The binder covered a mostly helical surface of a VapC toxin family PIN domain ribonuclease from Acidobacteriota, where hydrophobic side chains lay beside charged and polar ones. All structures and effects described here were computed, and real binding may differ.

Target sequence: MSSFVLDNSISAAWCFQDQSTDYTEAVLGSLIAGAEAIVPAIWKLELANALVVAERRKKIAPEKSARFLRDLQQFAISMDLDGLEYVFATVLEHARLYHRSVYDASYLELAHRRRLPLATKDEPLLQAAKTLGISAFQP

Starting binder sequence: MSLFEFILKLFLKRASKAKTKEEGRKVLSLFFKHFKGAEMDEEEAKLYEKYKKKIIKVLKKNVGDFVDDIEEIENQ

Modelled complex:
Amino acid sequence: MSSFVLDNSISAAWCFQDQSTDYTEAVLGSLIAGAEAIVPAIWKLELANALVVAERRKKIAPEKSARFLRDLQQFAISMDLDGLEYVFATVLEHARLYHRSVYDASYLELAHRRRLPLATKDEPLLQAAKTLGISAFQP
Amino acid sequence: MSLFEFILKLFLKRASKAKTKEEGRKVLSLFFKHFKGAEMDEEEAKLYEKYKKKIIKVLKKNVGDFVDDIEEIENQ
């Protein structure tokens, strides 16, 4: 069973088809096959915010958002809370160094600490990960 | 398309790629396990049954008949 860190750019693409790629589809296929996604605490807030923003813009009905979240619960997506201890340390430091948000840096910290590959569509985040010795998740 | 239907389509795609009875059995086992105990509204139940039939048909074509095993796999 393989484990990987799941960036919100991937999970949002499962809800919003205009963001879907062959890669985001392949990552979902890995979860179907029994892989485990590990996410930082910020992931839930980012996904919830993406849904609220889309609802306010009438791109999705709240009922469809609820069904998306229900269907998402069927997968092994586990939250890592240990990263919260490093927000004012490693996370902040990496956000500064790579010119990324602290939200993005939380994924880098998690992938680095857990020695897990990172699944993301964000090319600058992937380049920062590569510099830290973090592999791209290959489904 | 909903995530529910998207998941069904991905299982059908995996079924289409199965080349051995072992691969086919694994696809079918994961399919039933994923939806076991799932609450489905009427439209979702229709989609589930439609894709279940398609998955079984493709598997029979590609890797042979599972008729005697399907109920056992579904009830695991």

The binder's first helix lay across target Leu28, Ile32, Phe68, Leu72 and Phe75, while a loop and the third helix met target Arg67 and Arg70. Each round mutated the current lead, initially the starting binder, and was compared with it.

Round 1 put isoleucine in place of Ala38, a loop residue with no lasting hold on the target. The predicted effect was favorable, and the variant became the current lead. Ile38 packed against target Arg70 and Gln74, probably because the longer hydrophobic side chain could reach their nonpolar stems. Elsewhere, binder Arg14 met target Ala33, and binder Lys13 lost its salt bridge to target Glu25.

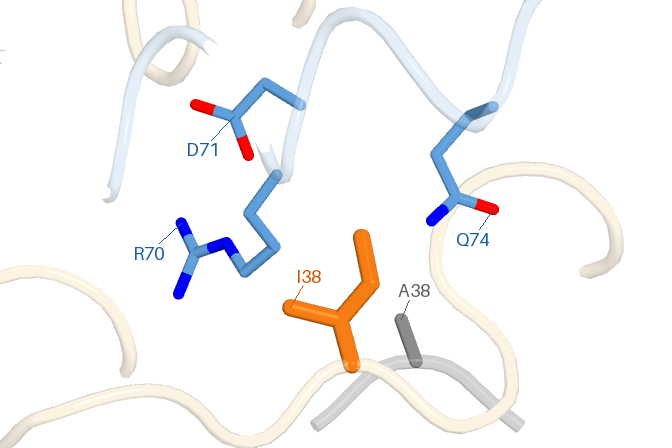
Isoleucine in place of Ala38 near target Arg70, Asp71 and Gln74, with the old side chain gray, the new one orange and target residues blue. These views use one predicted model apiece and draw its polar contacts as dashes; the text goes by what most predictions agree on, which may be fewer bonds.

Round 2 placed phenylalanine at Leu30, which grazed target Ile32 from the second helix. After this mutation, the predicted affinity was lower. Phe30 reached target Ala33, but binder Leu3 lost contact with target Leu72, suggesting that the ring shifted the fit.

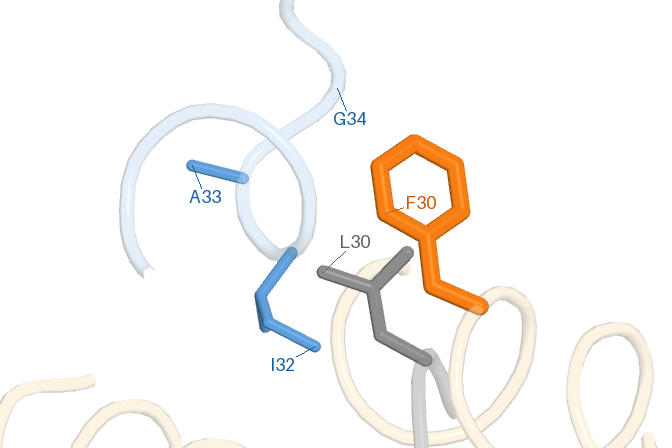
Phenylalanine in place of Leu30, with target Ile32, Ala33 and Gly34.

Round 3 introduced glutamine in place of Leu3, a first-helix residue resting against target Phe68, Asp71 and Leu72. Predicted binding went down sharply. No reliable placement of the binder emerged, plausibly because a polar amide was ill suited to this largely hydrophobic patch.

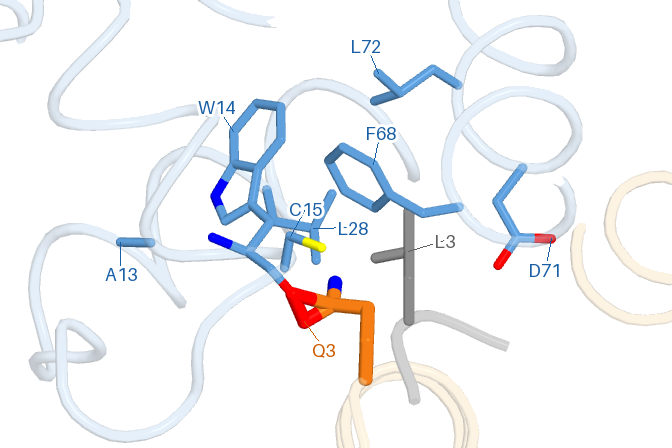
Glutamine in place of Leu3, with target residues including Trp14, Leu28, Phe68, Asp71 and Leu72.

Round 4 combined valine in place of His34, leucine in place of Ile38 and threonine in place of Asp41. His34, in the second helix, had touched target Gln74 and Phe75. In the loop, Ile38 had packed against target Arg70 and Gln74, and Asp41 had formed a salt bridge with target Arg67. The combination was predicted to weaken binding greatly. The arrangement of the complex became uncertain, and no single mutation could be blamed.

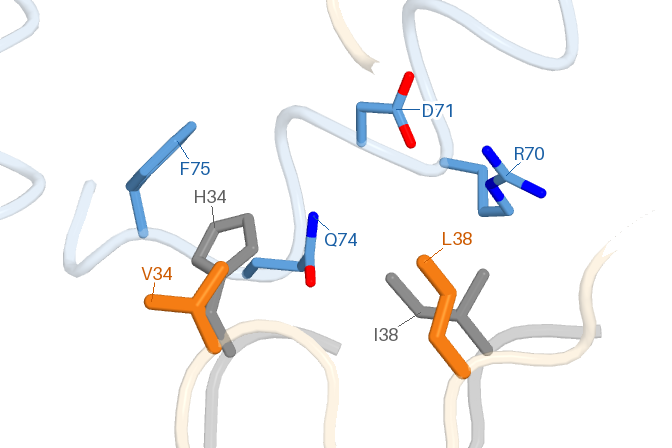
Leucine in place of Ile38 and valine in place of His34, with target Arg70, Asp71, Gln74 and Phe75.

Round 5 tested phenylalanine in place of Leu10, which contacted target Leu28 and Ile32 from the first helix. The variant was predicted to be roughly affinity-preserving and was not carried forward. Phe10 kept Ile32 and exchanged Leu28 for target Gly29, so the ring seemed to redistribute packing without improving it.

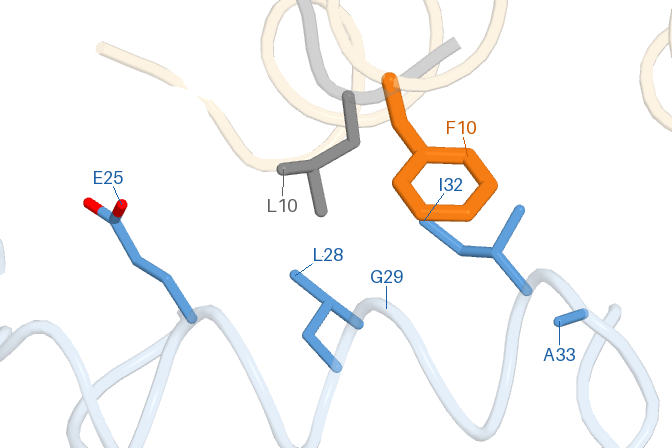
Phenylalanine in place of Leu10, with target Glu25, Leu28, Gly29, Ile32 and Ala33.

Round 6 put aspartate in place of Phe4, a first-helix residue that lay against target Asp71 and made a backbone hydrogen bond to it. The computed effect was strongly unfavorable. The binder could not be positioned with confidence. Repulsion from Asp71 may have contributed, as may the loss of the aromatic ring.

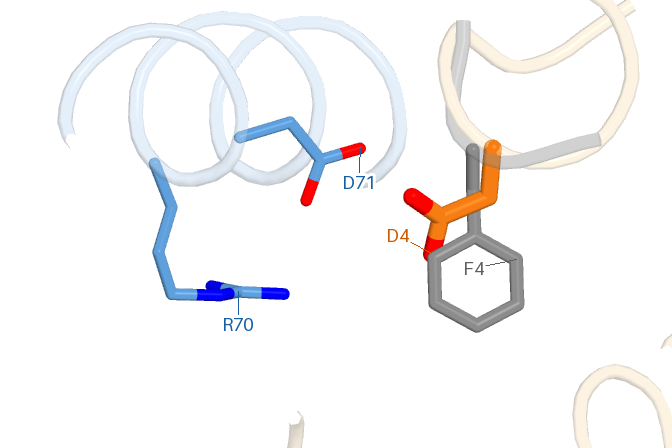
Aspartate in place of Phe4, with target Arg70 and Asp71.

Round 7 placed leucine at Phe6, which touched target Glu25 and Leu28 from the first helix. After this mutation, the predicted affinity was much higher, and the variant became the current lead. Leu6 kept both partners, and binder Leu3 now reached target Leu28 as well. The smaller side chain may have let the helix settle more closely.

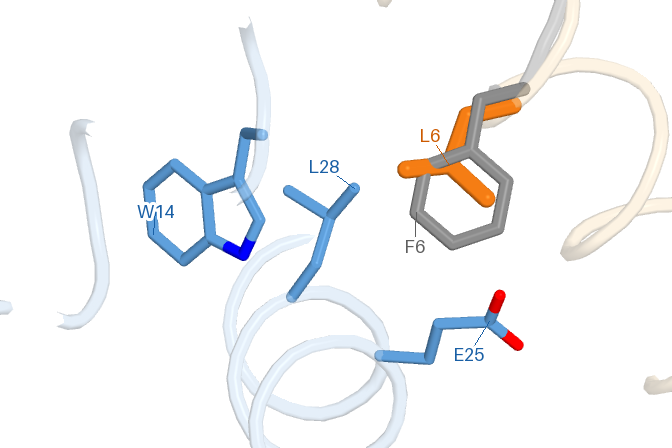
Leucine in place of Phe6, with target Trp14, Glu25 and Leu28.

Round 8 introduced aspartate in place of Lys57, a third-helix residue with no persistent target contact. Predicted binding stayed about where it was, and the lead was kept. Asp57 was also clear of the target, which probably explained why the charge reversal mattered little.

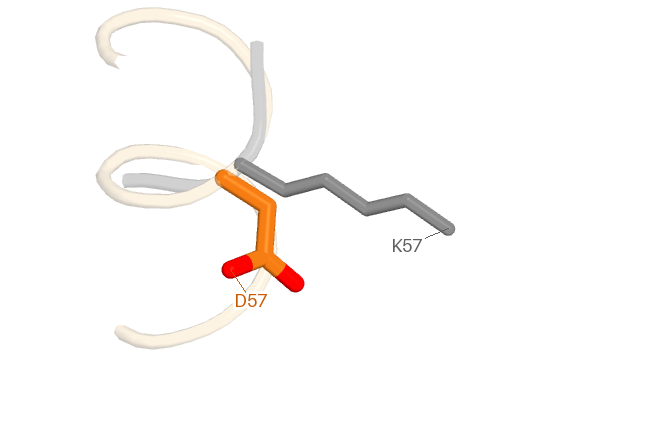
Aspartate in place of Lys57, with no target residue near enough to be drawn.

Round 9 returned to phenylalanine in place of Leu10, still in contact with target Leu28 and Ile32, in a lead that now carried Leu6. The mutation was predicted to weaken binding. Phe10 again exchanged Leu28 for Gly29, while binder Leu6 moved from target Glu25 to Trp14. The ring, tolerated beside Phe6, apparently disturbed the fit obtained with Leu6.

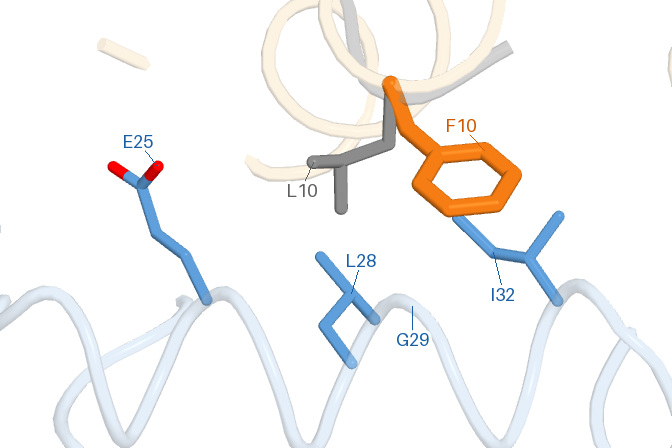
Phenylalanine in place of Leu10, with target Glu25, Leu28, Gly29 and Ile32.

Round 10 tested glutamine in place of Lys54, another third-helix residue away from the interface. The variant was classed as approximately affinity-preserving in the prediction and was not retained. Gln54 found no target partner either, and the loss of packing between binder Asp41 and target Arg67 had little apparent cost.

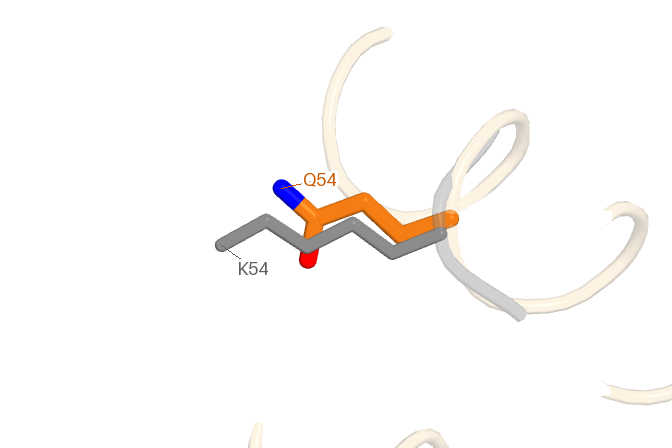
Glutamine in place of Lys54, with no target residue near enough to be drawn.

Round 11 put arginine in place of Glu39, a loop residue whose backbone hydrogen-bonded to target Arg70. There was essentially no predicted effect, and the lead stood. Arg39 kept the bond, as expected for an interaction that did not use the side chain.

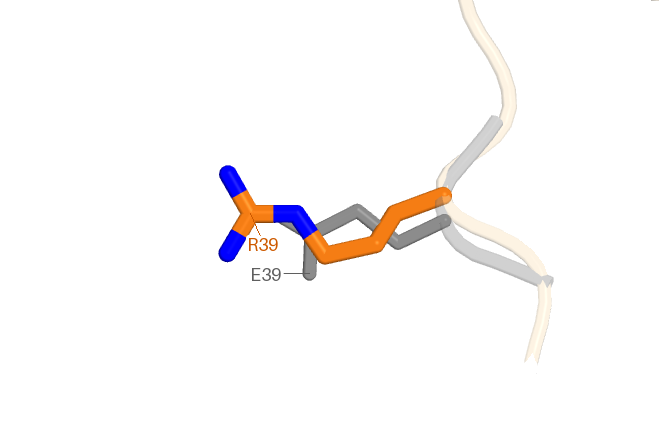
Arginine in place of Glu39, with no target residue near enough to be drawn.

Round 12 placed proline at Glu44, which formed salt bridges from the third helix to target Arg67 and Arg70. After this mutation, the computed affinity was much lower. Pro44 only brushed Arg67, and packing was lost between binder Ile38 and target Arg70 and between binder Asp41 and target Arg67. The missing negative charge was a likely cause, although proline may also have distorted the helix.

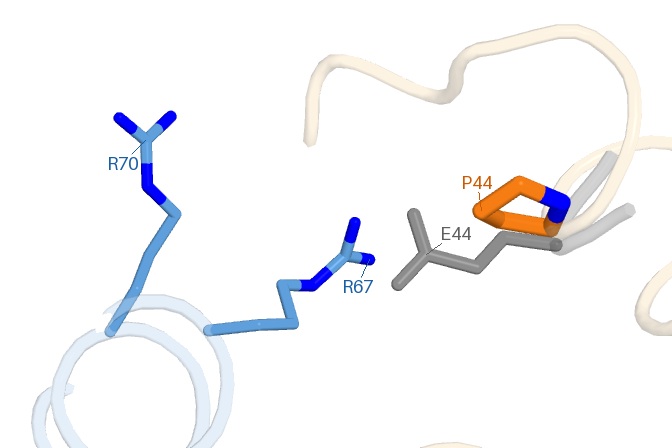
Proline in place of Glu44, with target Arg67 and Arg70.

Round 13 introduced asparagine in place of Phe4, the residue lying against target Asp71 and bonded to it through the backbone. Predicted binding fell steeply. Asn4 hydrogen-bonded to target Asp71 and Gln74, but binder Met1 lost its backbone bond to target Gln17, and binder Leu10 left target Ile32. Because neutral asparagine and aspartate both fared badly, the ring itself probably mattered, perhaps in positioning the helix.

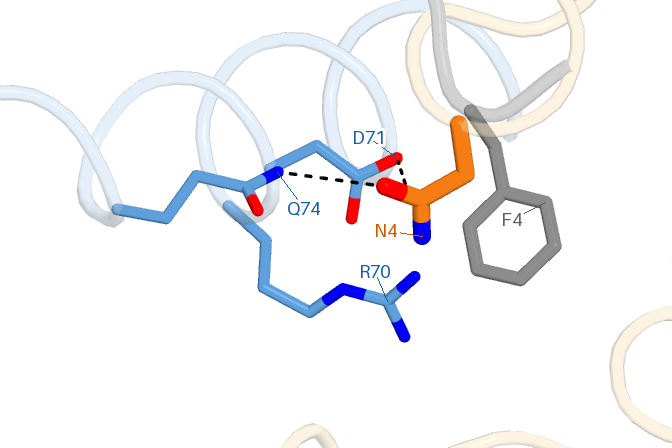
Asparagine in place of Phe4, with target Arg70, Asp71 and Gln74.

Round 14 tested aspartate in place of Glu39, the loop residue bonded through its backbone to target Arg70. This was predicted to leave binding about unchanged, and glutamate was retained. The bond persisted, as it had with arginine, suggesting that side-chain length and charge counted for little here.

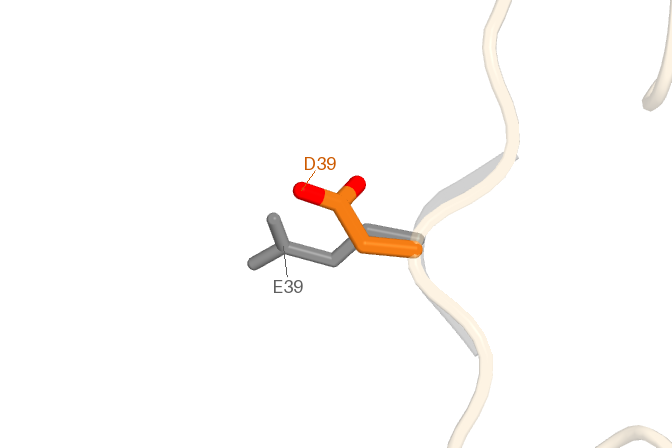
Aspartate in place of Glu39, with no target residue near enough to be drawn.

Round 15 combined glutamine in place of Leu3, lysine in place of Arg14 and glutamate in place of Asp41. Leu3 had touched target Leu28, Phe68, Asp71 and Leu72, and Arg14, also in the first helix, had touched target Ala33. Asp41 had paired with target Arg67 while lying near the like charge of target Glu63. The variant was predicted to be strongly affinity-lowering. Lys14 and Glu41 kept Ala33 and Arg67, respectively, but Gln3 retained only Phe68, and binder Phe4 left target Asp71. Glutamine was the likeliest cause, given its effect alone in round 3.

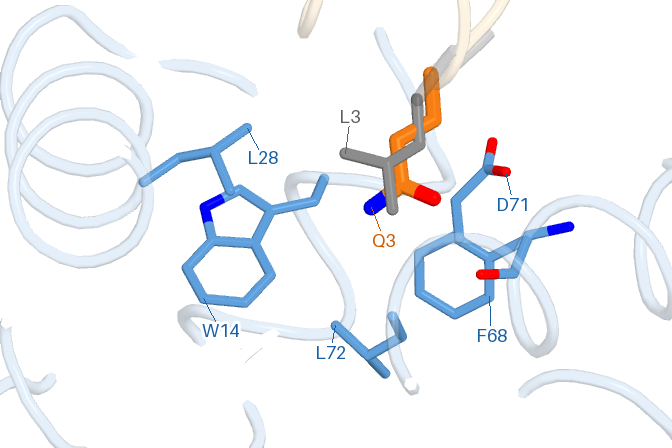
Glutamine in place of Leu3, with target Trp14, Leu28, Phe68, Asp71 and Leu72.

Round 16 combined phenylalanine in place of Leu3, asparagine in place of Leu30 and isoleucine in place of Asp41. Leu3 had rested on target Leu28, Phe68, Asp71 and Leu72, Leu30 had grazed target Ile32, and Asp41 had formed its salt bridge with target Arg67, close to Glu63. The predicted effect was favorable, and the variant became the current lead. Phe3 kept the leucine's partners and added target Trp14 and Phe75, although binder Phe4 lost its contacts with Asp71. Asn30 had no stable partner. Ile41 packed against Arg67, giving up both the salt bridge and the like-charge encounter with Glu63. Fuller hydrophobic packing and reduced repulsion could each have helped, but none of these mutations was tested alone.

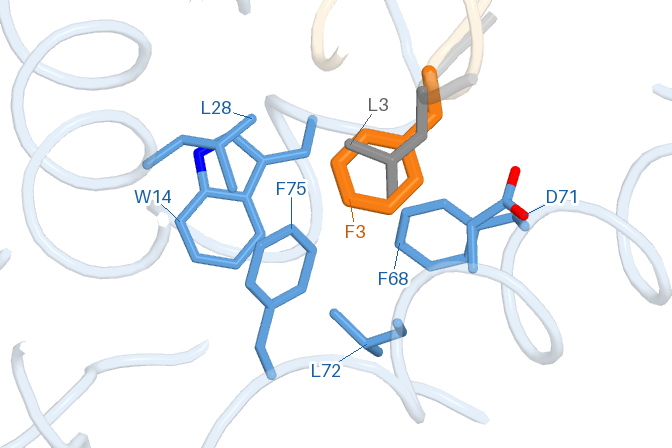
Phenylalanine in place of Leu3, with target Trp14, Leu28, Phe68, Asp71, Leu72 and Phe75.

This variant was the best overall. It differed from the start by Phe3, Leu6, Asn30, Ile38 and Ile41, had a confidently modelled interface and was predicted to bind far better.

Final binder sequence: MSFFELILKLFLKRASKAKTKEEGRKVLSNFFKHFKGIEMIEEEAKLYEKYKKKIIKVLKKNVGDFVDDIEEIENQ

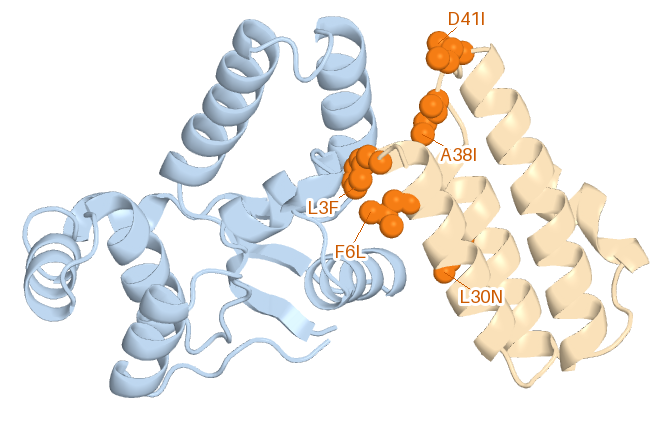
The final complex, with the target pale blue, the binder pale orange and side chains that differ from the start shown as orange spheres.

The predictions favored a large hydrophobic side chain at binder position 3, facing target Trp14, Leu28, Phe68, Leu72 and Phe75, with phenylalanine retained beside it at position 4. They preferred leucine to phenylalanine at position 6 and, once Leu6 was present, at position 10, both against target Leu28. Binder Ile7, Phe11 and His34 completed the cover over target Ile32 and Phe75, but were not tested individually. At the charged edge, the predictions favored isoleucine at position 38 against target Arg70 and Gln74, and glutamate at 44 to pair with target Arg67 and Arg70. Position 41 accepted isoleucine in the best combination, and positions 39, 54 and 57 tolerated the changes tried. The predictions argued against polar residues at 3 or 4, phenylalanine at 30 and proline at 44.